Designing a minibinder for a Rhodococcus helix-turn-helix protein

How can a small protein hold on to a surface where charged arginines sit among greasy side chains? Polar groups that give up water need new partners, and nonpolar groups need a close fit. The surface here belongs to an HTH cro/C1-type domain-containing protein from an unclassified Rhodococcus, and the sequence may represent just one domain.

Target: MPVFDLADRLRKSLRVSGMAVTEMADYLGITRETAGRYMNGHVRVPTATLRVWAMATNVPFEWLKDGVVPAELAAETQGAEPNRRTLD

Starting binder, 87 residues: SNSKFPLNGEQEKLAKKAVEKFEDEAFELLLTGASVKEYLKHNKEVTKYIEKKLKDKNLSDDEREEVVYEISDRIEEAPDERKKALQ

All structures and binding effects here are computed rather than measured, and may be mistaken. The binder begins with helix 2 against the target's Tyr27, Val52 and Met55, and helix 3 along a stretch that includes the target's Arg44, Thr47 and Arg51. Every change is made in the binder, and each mutant is compared with the reference, the best design so far.

Does Y39H make the binder stick better to the target?

Result: Yes, predicted binding improves. In helix 2, Tyr39 rests against the target's Arg51 and Met55. The smaller histidine keeps only Met55, while the binder's Leu30, in helix 1, now meets Arg51. A smaller ring may let the neighbouring side chains settle better. This mutant becomes the reference.

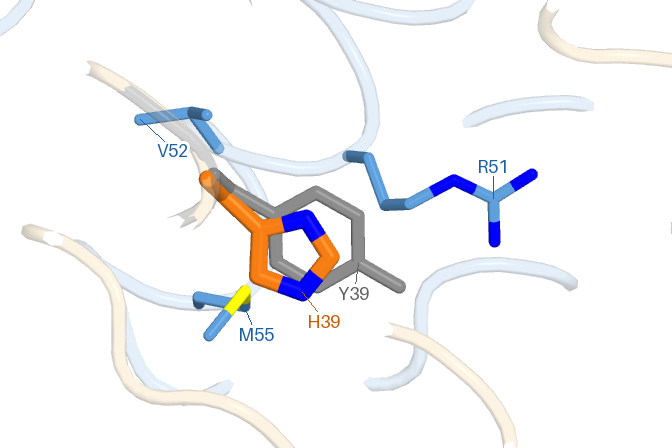
Y39H beside the target's Arg51, Val52 and Met55, with the old side chain gray, the new one orange and target residues blue. Throughout, dashed lines are the polar contacts of just the one model drawn; a bond that most other predictions lack is treated as absent in the text.

How would you characterise the effect of L40F with N43D?

Result: Very unfavourable, with predicted binding suffering badly. In the reference's helix 2, Leu40 nestles against the target's Leu28 and Val52, and Asn43 hydrogen-bonds to the backbone of the target's Ala48. The mutant has no dependable placement on the target. Phenylalanine may be too bulky, or aspartate's charge unwelcome; the pair cannot be separated.

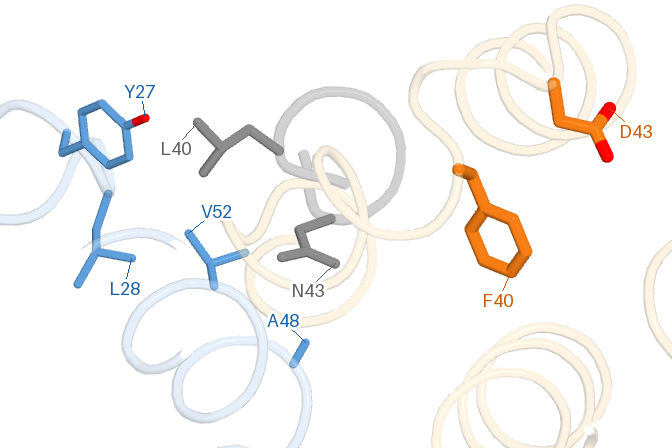
L40F and N43D, laid onto the earlier pose, with the target's Tyr27, Leu28, Ala48 and Val52.

Should E77D be considered a downgrade?

Result: Yes, a large predicted downgrade, with no reliable bound arrangement. Glu77, in helix 3, only grazes the target's Thr47 in the reference, so its contacts hardly explain this. Aspartate keeps the charge but is shorter and less suited to helices, which may matter here.

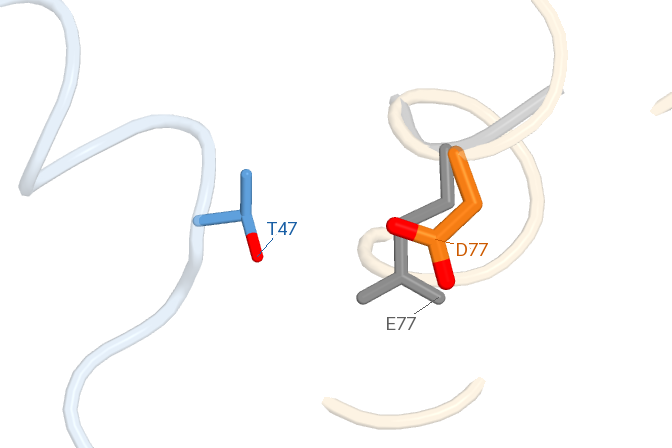
E77D, laid onto the earlier pose, near the target's Thr47.

Is the effect of D62E with P79A on affinity positive, negative or null?

Result: Positive, as computed. Neither helix 3 position holds a lasting target contact in the reference or the mutant, but the binder's Glu76 gains a salt bridge to the target's Arg51. Both new residues suit a helix better than the old ones, so the benefit may come through a steadier helix. Both changes enter the reference.

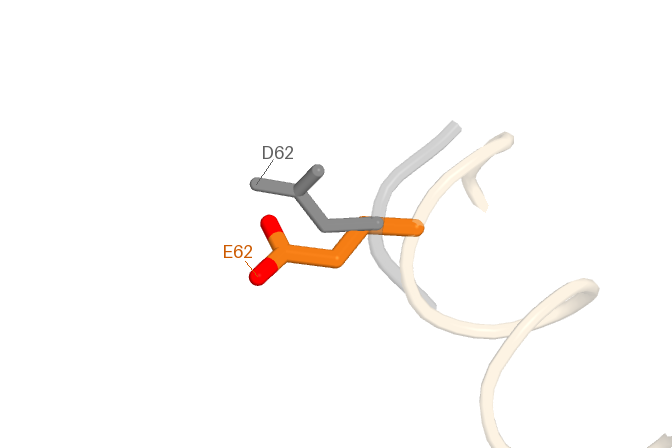
D62E, with no target residue near enough to be drawn.

With H39K, L40F and E76K, is binding tightened or loosened?

Result: Greatly loosened, by the look of the prediction, which finds no convincing complex. In the reference, His39 meets the target's Met55, Leu40 meets its Val52, and Glu76 pairs with its Arg51. Lysines near that arginine could be repelled, and phenylalanine could crowd the site.

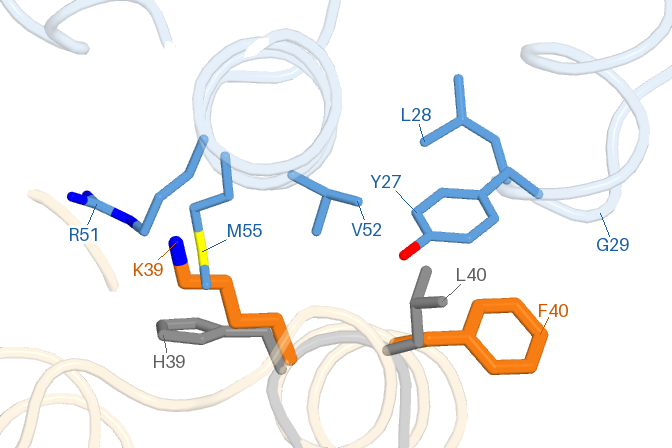
L40F and H39K, laid onto the earlier pose, with target residues including Leu28, Arg51, Val52 and Met55.

Does E70V help the binder hold on?

Result: No, predicted binding is worse. Glu70, in helix 3, forms a salt bridge with the target's Arg44, which valine cannot do. The binder's Asp73 also loses its bridge to Arg44, and its Tyr69 loses a hydrogen bond to the target's Tyr38. Arg44 instead meets the backbone of the binder's Asn2 and the like-charged Lys4. Glu70 seems to organise a wider polar network.

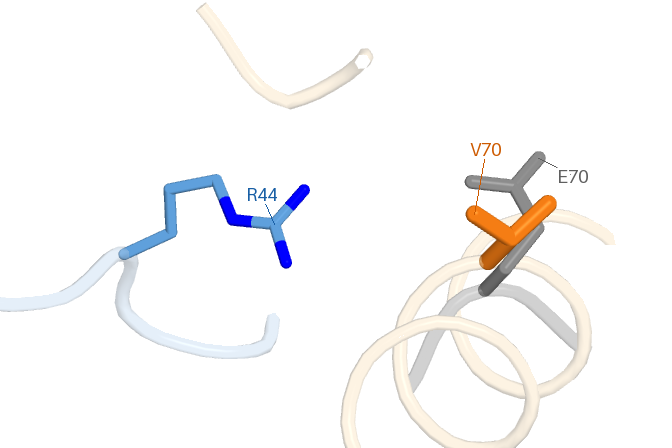
E70V beside the target's Arg44.

What is the effect of F5Y, E65Q and E76Q together?

Result: Favourable, as modelled binding improves. Gln76 stays against the target's Thr47 and Ala48 and swaps the salt bridge with Arg51 for a hydrogen bond. Loop residue 5 skims the target's Arg44 before and after, and Gln65, in helix 3, newly brushes its Val43. A neutral amide may be cheaper to bury at position 76, though no single change can take the credit. All three join the reference.

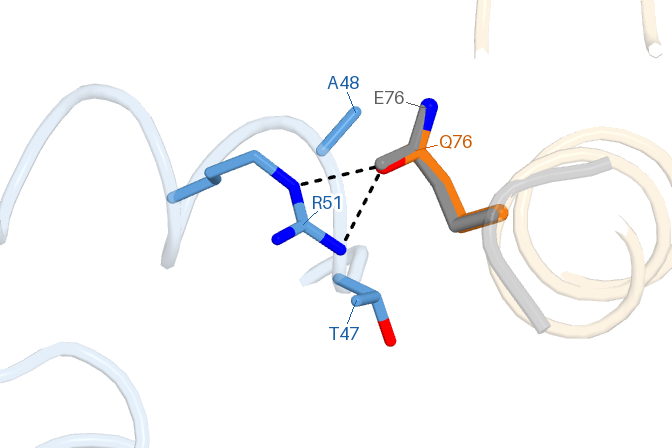
E76Q with the target's Thr47, Ala48 and Arg51.

Is the mutant carrying K4R, L30F and Q65L a step down?

Result: Yes, a predicted step down. The loop's Lys4 only skims the target's Arg44, whereas Arg4 brings positive charge close to it. Phe30 lies against the target's Arg51 as leucine does, and Leu65 loses the light touch on its Val43. Repulsion is a plausible cause, but is not isolated.

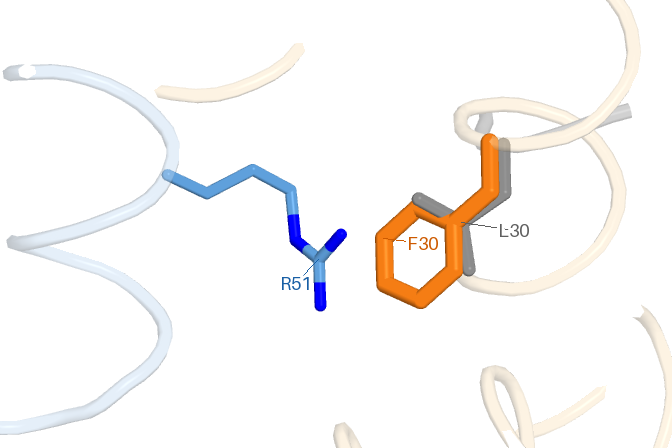
L30F beside the target's Arg51.

Do E28Q and E66M have a positive, negative or null effect on affinity?

Result: Essentially null in the prediction, so the reference stands. Position 28, in helix 1, makes no lasting target contact either way. In helix 3, Met66 replaces a salt bridge to the target's Arg44 with nonpolar contact, and the binder's Asp73 settles against the target's Thr47. Methionine may compensate by lying along the arginine's long side chain.

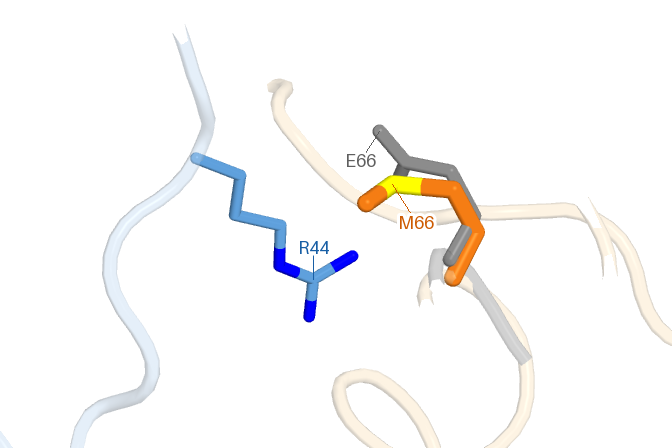
E66M beside the target's Arg44.

Do H39Y and Q76E tighten or loosen binding?

Result: They appear to loosen it in the model. Both restore starting residues. Tyr39 again touches the target's Arg51 as well as Met55. Glu76 keeps the target's Thr47 and Ala48 but loses the hydrogen bond to Arg51 and forms no salt bridge. The binder's Asn43 gains contact with Ala48. Tyrosine may interfere with Arg51's other partners, which would fit the earlier gain from Y39H.

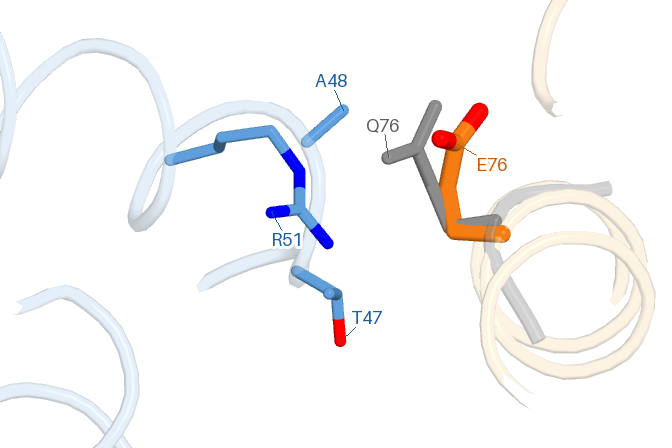
Q76E with the target's Thr47, Ala48 and Arg51.

Do E66D and S72P make the binder stick better?

Result: No, predicted binding is far worse. Asp66 loses the salt bridge to the target's Arg44, and Pro72 loses serine's slight contact with its Ala48. Since the Met66 mutant manages without that bridge, proline is the likelier culprit: it lacks a backbone NH and may distort the middle of helix 3.

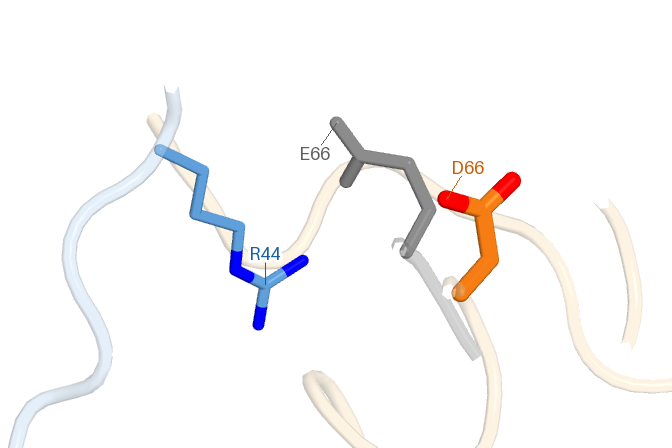
E66D near the target's Arg44.

How does binding respond to L40I with D80E?

Result: Neutrally, with predicted binding about the same and the reference unchanged. Ile40 keeps the target's Val52 and trades its Leu28 for Tyr27. Glu80, in helix 3, preserves the salt bridge to the target's Arg51. Both sites seem to accept a close chemical relative.

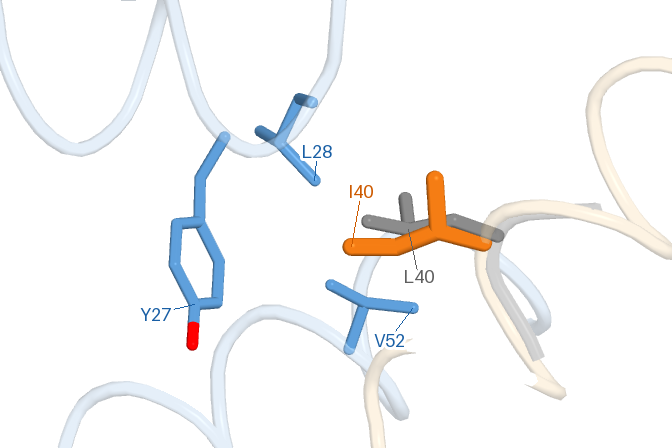
L40I with the target's Tyr27, Leu28 and Val52.

Does Y5F with E70Q count as a downgrade?

Result: Yes, a computed downgrade. Phe5 loses a faint contact with the target's Arg44, and Gln70 loses the salt bridge to it. Glutamine has nearly glutamate's shape, so this outcome, alongside E70V, suggests that the charge itself matters.

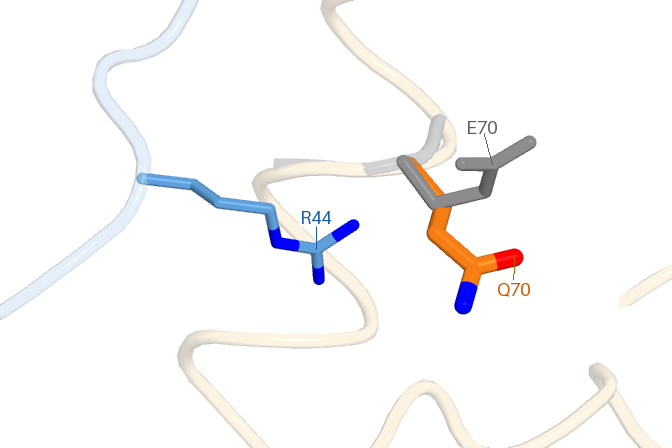
E70Q near the target's Arg44.

Is the effect of E66P with D73G positive, negative or null?

Result: Strongly negative, as predicted. In helix 3, Asp73 bridges to the target's Arg44 and hydrogen-bonds to both the side chain and backbone of its Thr47. Glycine loses all of this, Pro66 merely grazes Arg44, and the binder's Tyr69 loses its hydrogen bond to the target's Tyr38. Both new residues also tend to destabilise helices.

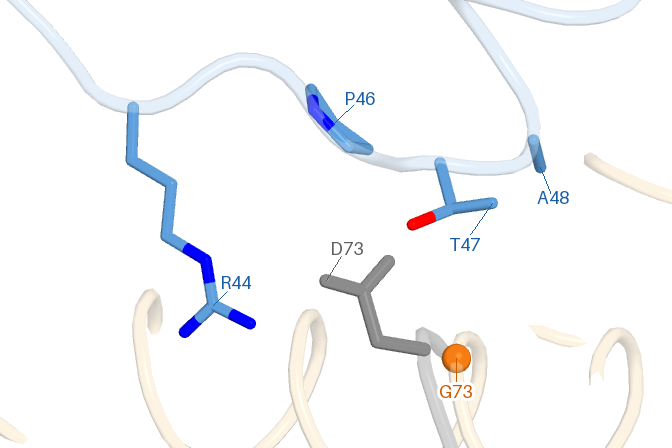
D73G with the target's Arg44, Pro46, Thr47 and Ala48.

With K4P and D73Y, is the hold tighter or looser?

Result: Much looser, by the look of the model, which cannot place the binder with confidence. Lys4 has little contact to lose, but Asp73 links the target's Arg44 and Thr47. A bulky, neutral ring probably cannot stand in for that compact carboxylate, although the proline may contribute.

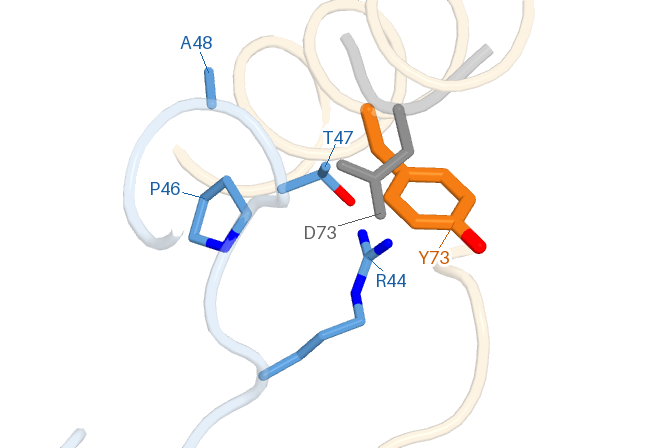
D73Y, laid onto the earlier pose, with the target's Arg44, Pro46, Thr47 and Ala48.

Do Q65K, Q76D and E77D improve binding?

Result: No, predicted binding is much worse. Lys65 loses the light contact with the target's Val43. Asp76 stays against its Thr47 and Ala48, but hydrogen-bonds to the Ala48 backbone instead of Arg51. Position 77 has no lasting contact either way, yet E77D is costly alone and may explain much of the loss.

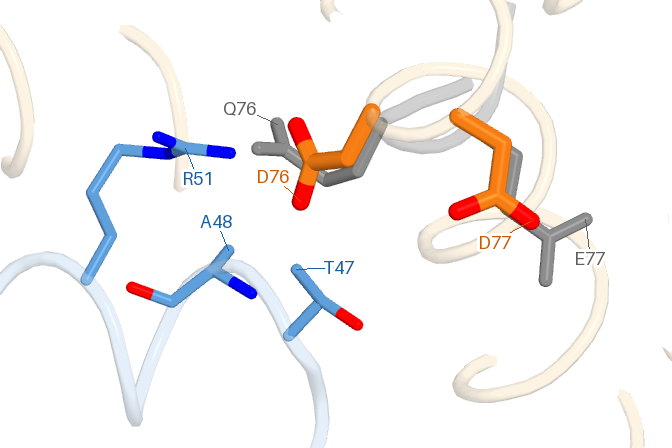
Q76D and E77D with the target's Thr47, Ala48 and Arg51.

What do H39I, N43A and Q76F do to binding?

Result: They are very unfavourable in the prediction. Ile39 reaches the target's Ala48 and Val52 as well as Met55, and the binder's Asn2 gains contacts with the target's Arg44 and Val45. However, Ala43 loses the hydrogen bond to the Ala48 backbone, and Phe76 keeps Ala48 but loses Thr47 and Arg51. Added nonpolar contact apparently does not repay the lost hydrogen bonds.

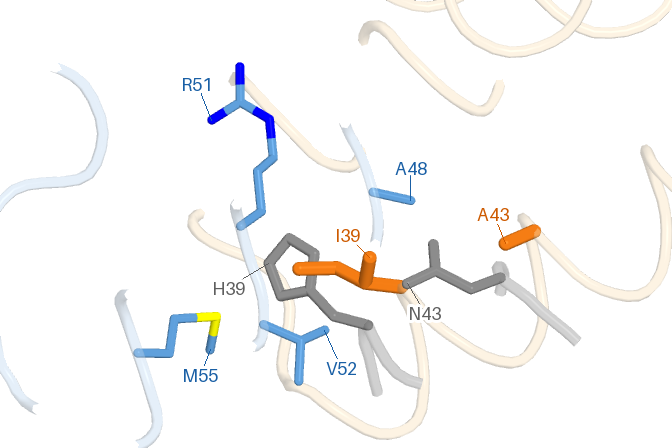
H39I and N43A with the target's Ala48, Arg51, Val52 and Met55.

Is E70R with Q76N a step down from the reference?

Result: Yes, a steep predicted drop. Arg70 replaces the salt bridge with a like charge beside the target's Arg44. Asn76 still lies against its Thr47 and Ala48 but loses the hydrogen bond to Arg51, perhaps because it is shorter than glutamine.

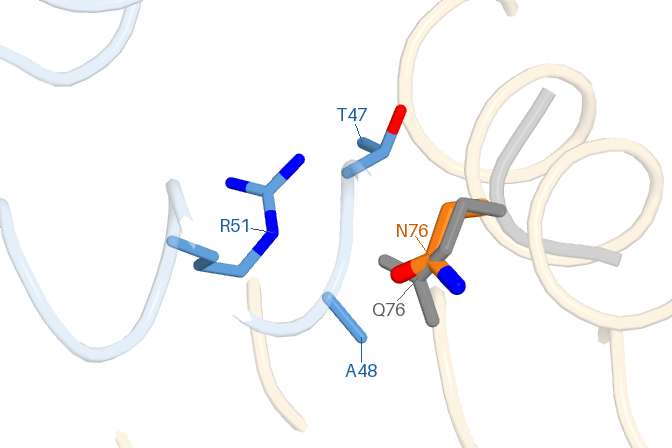
Q76N with the target's Thr47, Ala48 and Arg51.

Is the effect of L40Y with E70K on affinity positive, negative or null?

Result: Strongly negative, as modelled. Tyr40 keeps the target's Leu28 but shifts from Val52 to Gly29, suggesting that the ring does not fit where leucine does. Lys70 only brushes the target's Arg44 and cannot form the salt bridge.

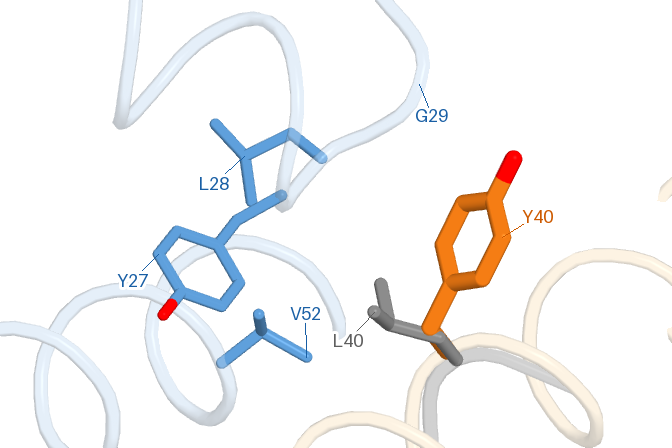
L40Y with the target's Tyr27, Leu28, Gly29 and Val52.

The best design overall carries F5Y, Y39H, D62E, E65Q, E76Q and P79A. It is predicted to bind far better than the start, with a confidently modelled interface.

Final binder: SNSKYPLNGEQEKLAKKAVEKFEDEAFELLLTGASVKEHLKHNKEVTKYIEKKLKDKNLSDEERQEVVYEISDRIQEAADERKKALQ

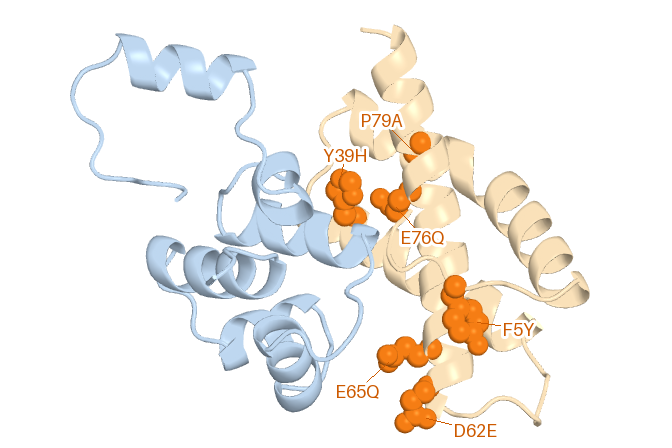
The final complex, with the target pale blue, the binder pale orange and side chains that differ from the start as orange spheres.

What does this target want from a binder? Around its Arg44, the predictions favor acidic side chains: glutamate at binder position 70, and aspartate at 73, which also holds the target's Thr47. Glu66 adds to this cluster, though methionine appears tolerable there. The binder's Tyr69, never varied, contacts the target's Tyr38, Arg44 and Pro46. Around the target's Arg51, the predictions favor either acid at position 80 and glutamine at 76, with the binder's Leu30 alongside.

On helix 2, they favor histidine over tyrosine at 39, leucine or isoleucine at 40, and keeping Asn43 for the backbone of the target's Ala48. The binder's Val36, also never varied, covers the target's Tyr27 and Met55.

The predictions argue against removing the charge at 70 or shortening Glu77 to aspartate. On the weaker evidence of combined changes, they also disfavor aromatic rings at 40, 73 or 76, positive charge facing either arginine, and proline or glycine within helix 3.